# Varying a nanobody against ribosomal protein bS6

A tryptophan, the only one in bacterial small ribosomal subunit protein bS6, sat in a strand of the site addressed here, among aliphatic, aromatic and charged side chains. The binder was a nanobody. Every structure and every statement about binding below came from computational prediction, not from measurement.

Target: MAENGRHEYELVYILHPDMDEEGILALNERLGQIVQEQQGEVTTTELWGRRTLAYPIQKHFEGHYVLHRFLLPPEATGEIDRFLRLNENVLRHLMLRLDK

Starting nanobody: QVQLQESGGGLVQAGGSLRLSCAASGTDLKIMVSGWYRQAPGKERELVASILTARSTKYADSVKGRFTISRDNAKNTVYLQMNSLKPEDTAVYYCAVSDDLEAALTNEFDYWGQGTQVTVSS

Backbone model:
């Protein structure tokens, strides 16, 4: 859905299993701040919890899964990607634009 | 050990409907990319649909608007609702999953079911 030059995105990311609840929530909050700074809006946050992976990521067999949906100008998606790629606690992430 | 069991295939008249099911064990489908593939005789296996979440789905052009992929996380099962079936939809349908999130873009899946036959008569 494009609205005021913004598209809707869905983001799934997997966090280091050693992060505690406070750390997970702080990262979620910081990501929300970045989205707002980029003229976006987080519309959904789901904490899927600690999950066992079929194959290890960086030798970890578990991770904390988080889902966000947000509205964001498409030119700003690189900032979200960069934040996640540079964070040592983010093992994997995928951002997809949602179809209408 | 990840195991996938397809069901729901069969013979159906053109214009009819079928719902395929893929029950998974040994993994949590909520965190997986799931897909349906098909292979007709003498043809290459092709992606029909894939799902990362209820909001992130993908379809082959030939089935868009007629087929719907969905997932019931409580039952750990992926579905393919097939409506307005055509004889050209005749194929063996395979369920596939991956724990690599990138499979939602690359269509490279790691775990496969045994397949279920769908035959659409004219």
């Amino acid at each position: 859905m494009a609205e005021n030059g913004r598209h809707e995105y869905e983001l799934v990311y997997i966090l280091h299993p050693d992060m505690d609840e406070e750390g997970i929530l702080a990262l979620n909050e910081r990501l929300g701040q970045i989205v707002q700074e980029q003229q976006g809006e987080v519309t959904t946050t789901e904490l899927w919890g600690r999950r066992t992976l079929a194959y290890p990521i960086q030798k970890h067999f578990e991770g904390h899964y988080v889902l966000h949906r947000f509205l964001l100008p498409p030119e700003a998606t690189g900032e979200i990607d960069r934040f996640l790629r540079l964070n040592e606690n983010v093992l994997r992430h995928l951002m997809l634009r949602l179809d209408k | 050990q990840v195991q996938l069991q397809e069901s729901g295939g069969g013979l159906v008249q053109a214009g009819g409907s079928l719902r395929l099911s893929c029950a998974a064990s040994g993994t949590d489908l909520k965190i997986m990319v799931s897909g349906w593939y098909r292979q007709a005789p003498g043809k290459e296996r092709e992606l029909v649909a894939s799902i990362l979440t209820a909001r992130s789905t993908k379809y082959a052009d030939s089935v868009k608007g007629r087929f719907t992929i969905s997932r019931d996380n409580a039952k750990n099962t992926v579905y393919l609702q097939m409506n307005s079936l055509k004889p050209e939809d005749t194929a063996v349908y395979y369920c596939a999953v991956s724990d690599d999130l990138e499979a939602a873009l690359t269509n490279e899946f790691d775990y496969w079911g045994q397949g279920t036959q769908v035959t659409v008569s004219s």

Residues are numbered sequentially along each chain, without an antibody numbering scheme. Each variant was made from the parent, the best design up to that point, and compared with it.

## I31V and L101Y

Predicted binding was greatly reduced by I31V in CDR1 with L101Y in CDR3. V31 kept the isoleucine's contacts with target R51 and Y65 and added W48. L101 had rested against target V12, I14, R92 and L94, whereas tyrosine reached only V12 and L94. A flat ring may have fitted this largely aliphatic patch poorly, though the replacements were not tested separately.

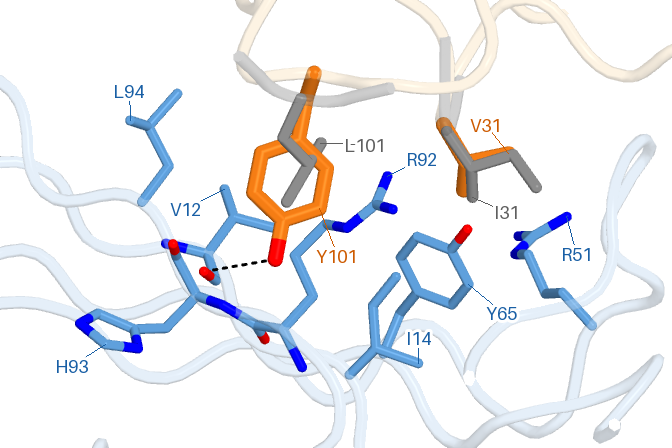
L101Y and I31V near target V12, I14, R51, Y65 and L94, with old side chains gray, new ones orange and target residues blue. Dashes in these pictures mark polar contacts in a single prediction; a bond that most other predictions lack is treated as absent in the text.

## D99G and E108R

The CDR3 pair D99G and E108R outperformed the parent in silico and was carried forward. D99 had hydrogen-bonded to the backbone of target A54 and Y55, which glycine only grazed. Binder M32 gained contact with A54, while L101 lost target R92. Position 108 made no steady contact before or after. Glycine may have let the loop resettle, but neither replacement could be credited alone.

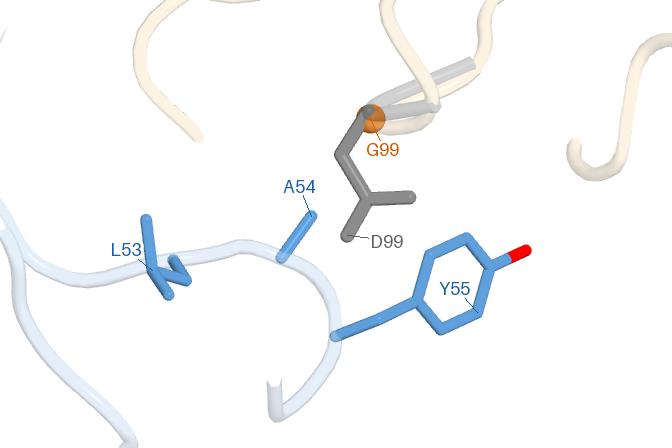
D99G beside target L53, A54 and Y55.

## S56N

S56N, in CDR2, was predicted to weaken binding. Asparagine preserved the serine's hydrogen bond to target E10 and also touched L96, so the contacts did not explain the decline.

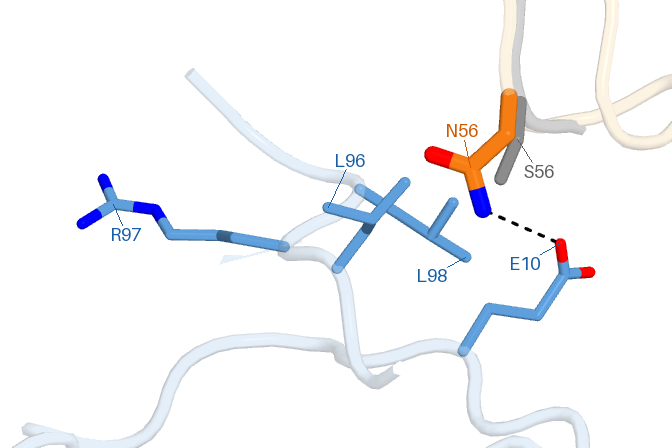
S56N with target E10, L96 and L98.

## M32Y and S98Y

With M32Y in CDR1 and S98Y in CDR3, predicted affinity was far lower. M32 had leaned on target A54, and S98 had no steady partner. The variant could not be placed reliably on the target; either ring might have crowded the loops.

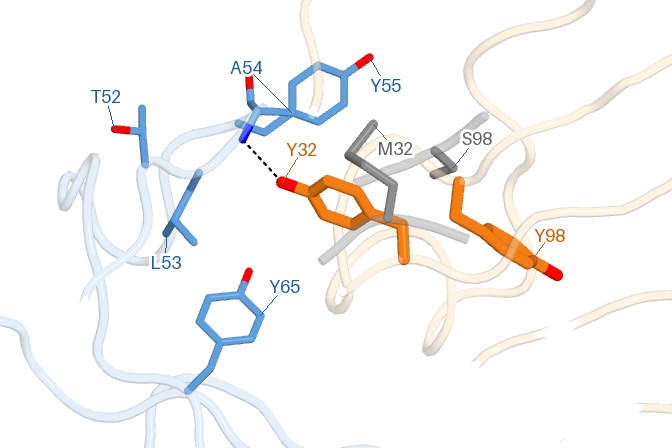
M32Y and S98Y near target A54, Y55 and Y65.

## R55F

R55F, in CDR2, underperformed badly in silico. Arginine had formed a salt bridge with target E8 while lying against R69 and L98. Phenylalanine kept the latter contacts and removed the like-charge pairing with R69, but lost the bridge, which apparently mattered more.

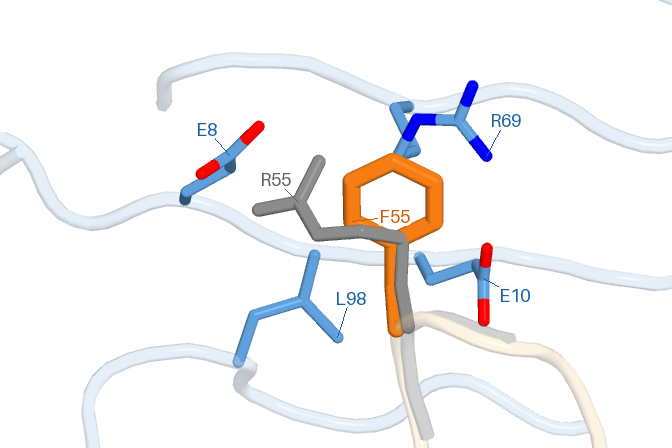
R55F among target E8, E10, R69 and L98.

## L101Q and D110T

Predicted binding was reduced by the CDR3 replacements L101Q and D110T. Leucine had covered target V12, I14 and L94; glutamine met only V12. Threonine lost the aspartate's faint contact with target Y55. A polar amide on a hydrophobic patch was the likelier cause, though it was not isolated.

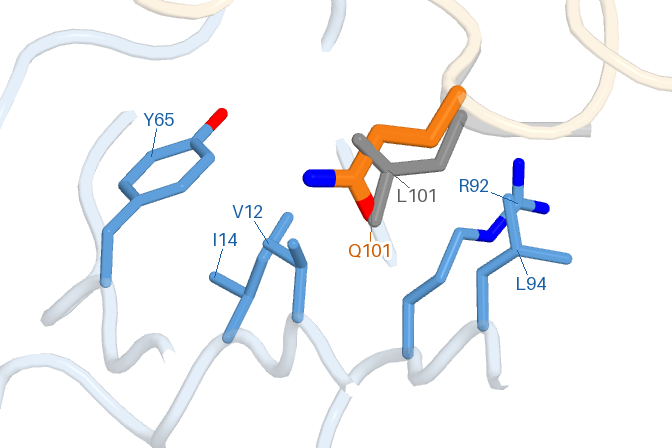
L101Q facing target V12, I14 and L94.

## K30F and T53H

Together, K30F in CDR1 and T53H in CDR2 were predicted to weaken binding severely. K30 had lain against target W48, close to R51, and T53 had hydrogen-bonded to E10. No dependable arrangement of the complex emerged, leaving each replacement's share unknown.

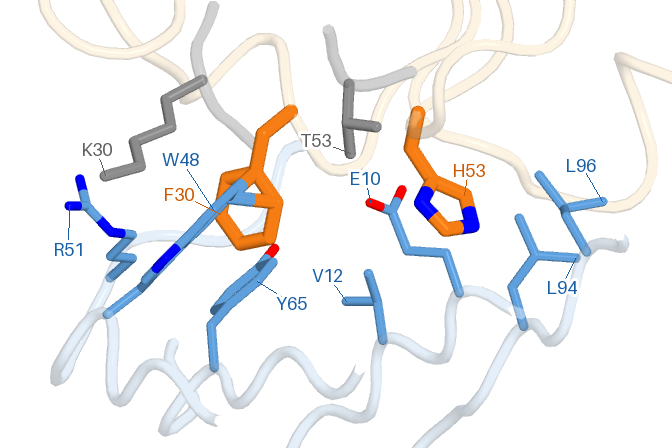
K30F and T53H near target E10, W48 and R51.

## S56W

S56W underperformed the parent in silico. Tryptophan traded the hydrogen bond with target E10 for contact with L96 and L98, and binder L105 lost target L94. Taken with S56N, this suggested that the position suited a small side chain.

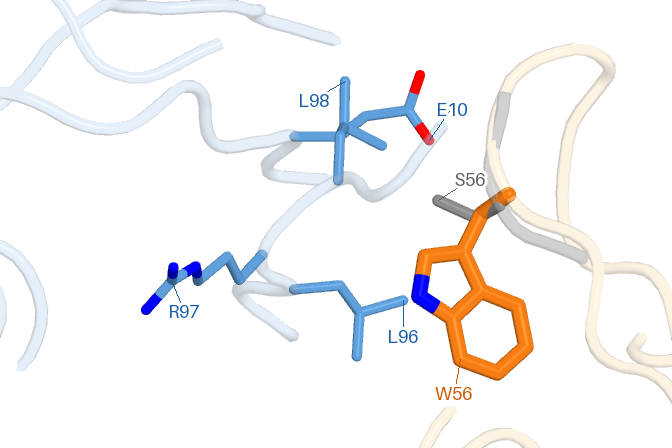
S56W with target E10, L96 and L98.

## S98L

Predicted affinity was much lower with S98L alone. The serine had made no steady target contact, yet the leucine variant had no trustworthy binding pose. As with the earlier tyrosine, bulk here may have disturbed the shape of CDR3.

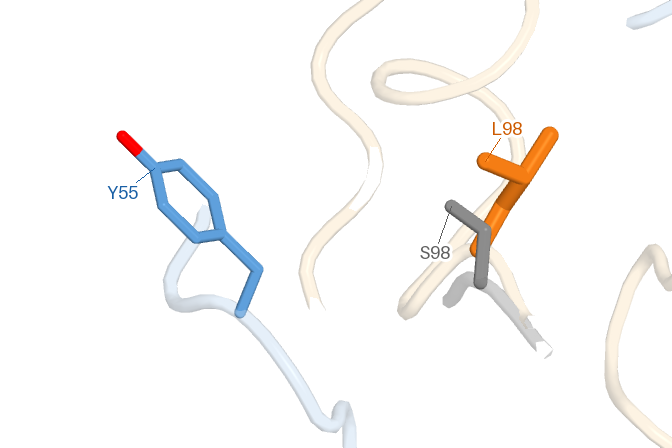
S98L near target Y55.

## D100R

D100R, in CDR3, improved predicted binding and gave the new parent. Aspartate had formed a salt bridge with target R92; arginine gave that up and lay against Y55. Arginine's flat, charged tip often pairs well with aromatic rings, which may have outweighed the lost bridge.

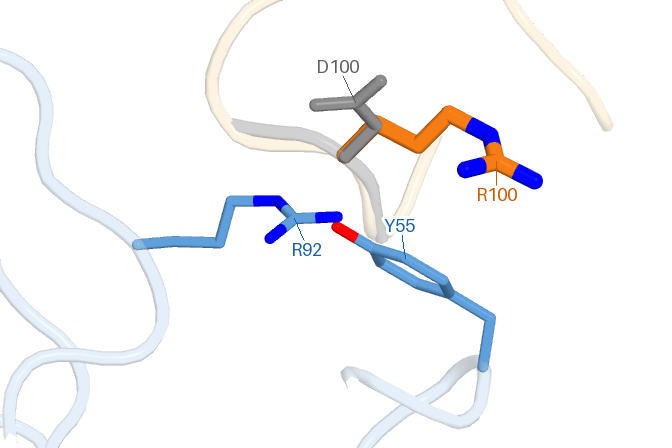
D100R with target Y55 and R92.

## S56W and G99F

Combining S56W with G99F reduced predicted binding sharply. W56 again exchanged target E10 for L96 and L98. F99 lost the glycine's light touch on target A54 and Y55, and binder M32 left A54. The drop exceeded that for S56W on the previous parent, hinting that phenylalanine added a penalty.

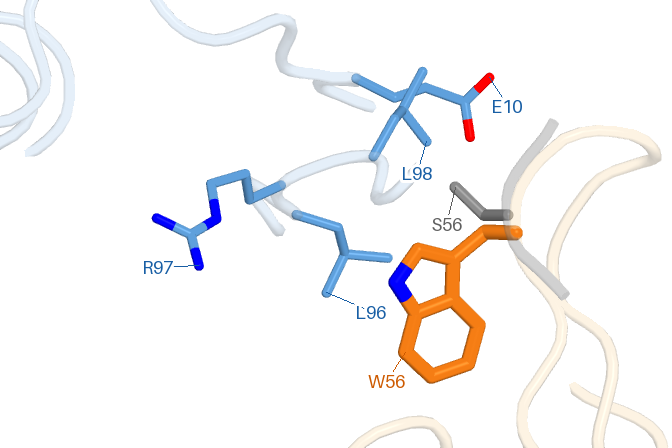
S56W beside target E10, L96 and L98.

## R55S

R55S was predicted to weaken binding greatly. Serine retained target L98 but lost both R69 and the salt bridge to E8. Since R55F had also lost that bridge, the charge pair looked important.

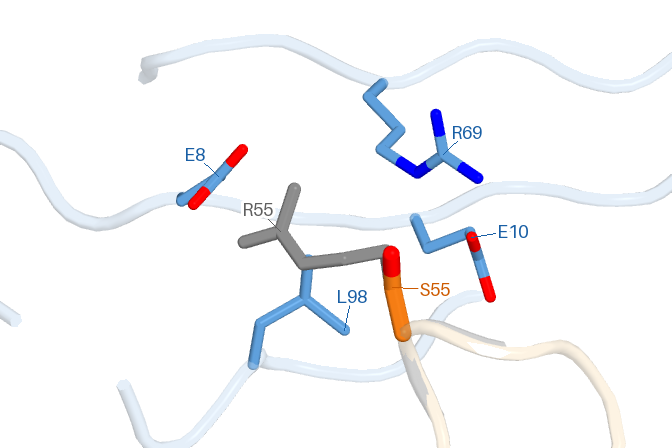
R55S with target E8, R69 and L98.

## L105Y

Predicted affinity was lower after L105Y in CDR3. Leucine had spanned target L94 and L96, but tyrosine touched only L94, and binder M32 lost target A54. A branched aliphatic side chain seemed the better match for these leucines.

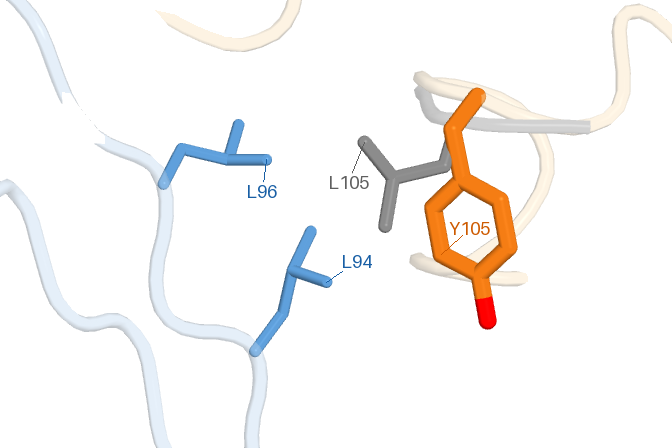
L105Y against target L94 and L96.

## R55M and G99L

R55M with G99L fell far below the parent in silico and yielded no reliable pose. Methionine had no charge to pair with target E8, and leucine added bulk where glycine had skirted A54 and Y55. Either could have contributed.

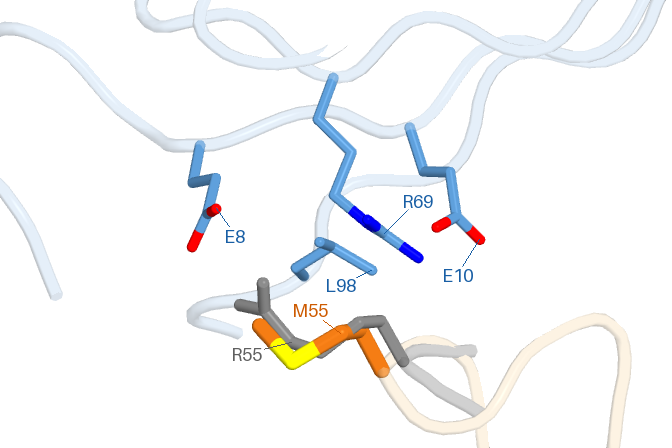
R55M near target E8, R69 and L98.

## L101A

L101A greatly reduced predicted binding. In this parent, leucine contacted target V12, I14, H93 and L94; with alanine, the complex could not be modelled with confidence. A methyl group was probably too small for the patch, pointing to leucine as an anchor.

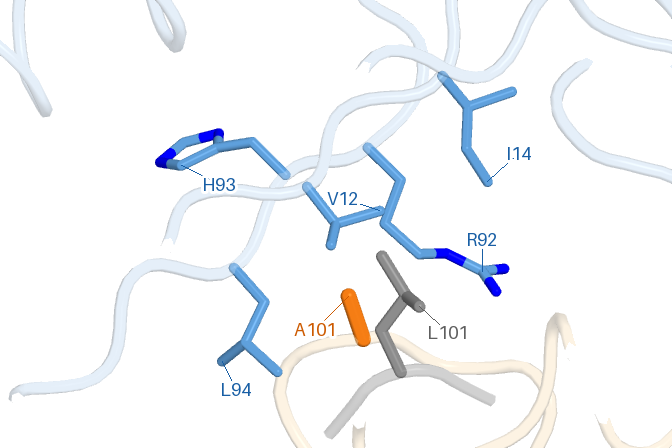
L101A facing target V12, I14, H93 and L94.

## D28L and G99S

Predicted affinity was far lower with D28L in CDR1 and G99S. Leucine lost the salt bridge to target R51 and found no steady partner, while S99 brushed only A54. The nanobody shifted, separating its I31, M32 and L101 from target Y65, A54 and I14, respectively. The bridge may have held it in place, but G99S could also have played a part.

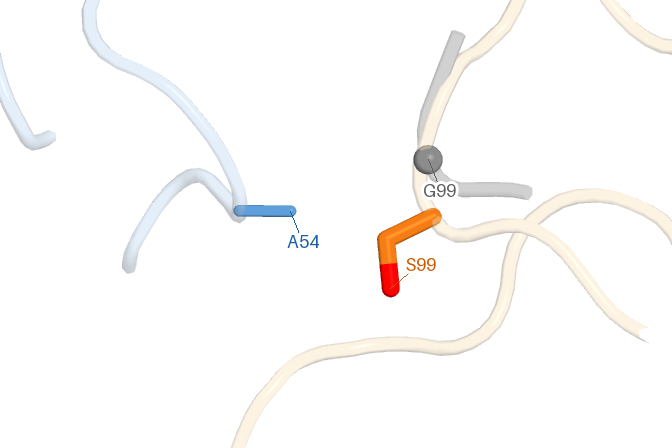
G99S beside target A54.

## R100W

R100W underperformed in silico. Tryptophan kept the contact with target Y55 and added R92, and binder E102 gained a salt bridge to R92. These gains did not explain the result; perhaps arginine's charge or flexibility mattered.

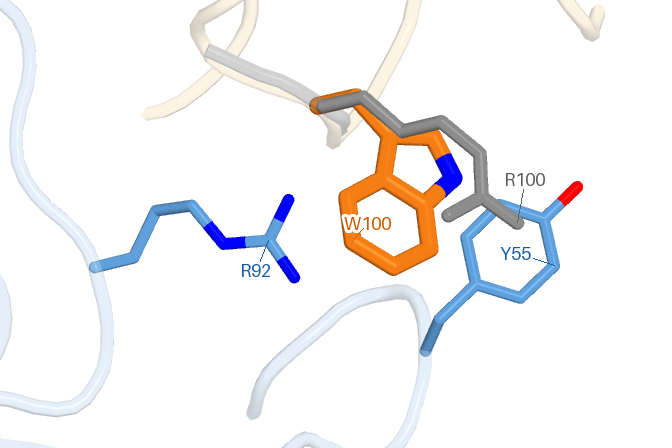
R100W with target Y55 and R92.

## K30Q

K30Q was predicted to strengthen binding and was kept. Lysine had rested on target W48 with its positive charge near R51. Glutamine stayed on W48 and hydrogen-bonded to R51, plausibly turning a repulsion into an attraction.

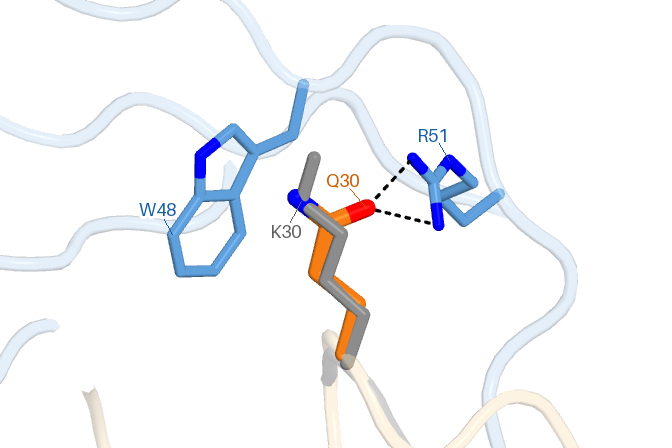
K30Q with target W48 and R51.

## The final design

The best design overall carried K30Q, D99G, D100R and E108R. It far outperformed the starting nanobody in silico, and its interface was predicted with confidence.

Final nanobody: QVQLQESGGGLVQAGGSLRLSCAASGTDLQIMVSGWYRQAPGKERELVASILTARSTKYADSVKGRFTISRDNAKNTVYLQMNSLKPEDTAVYYCAVSGRLEAALTNRFDYWGQGTQVTVSS

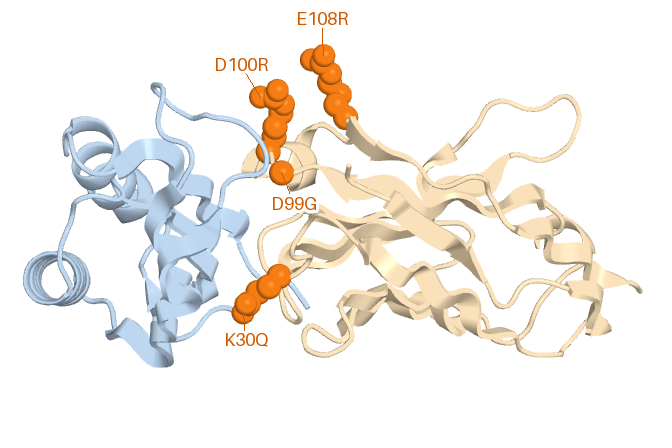
The final complex, with the target pale blue, the binder pale orange and side chains that differ from the start as orange spheres.

## What bS6 wants from a binder

The predictions favored leucines on the target's hydrophobic strands: binder L101 over V12, I14 and L94, and binder L105 over L94 and L96. Alanine at 101 and tyrosine at 105 fared worse, as did paired replacements bringing tyrosine or glutamine to 101.

Around that core, they favored matched polar partners. Target E8 called for arginine at binder position 55, and E10 was served by the small hydroxyl side chains of T53 and S56. Target R51 suited a neutral amide at 30 over lysine, and probably an acid at 28. Target Y55 was best met by arginine at 100, while binder I31 and M32 lay against Y65 and A54.

The models argued against removing the charge at 55, enlarging S56 or S98 and, less certainly, replacing G99. Extra contacts alone did not ensure better predicted binding.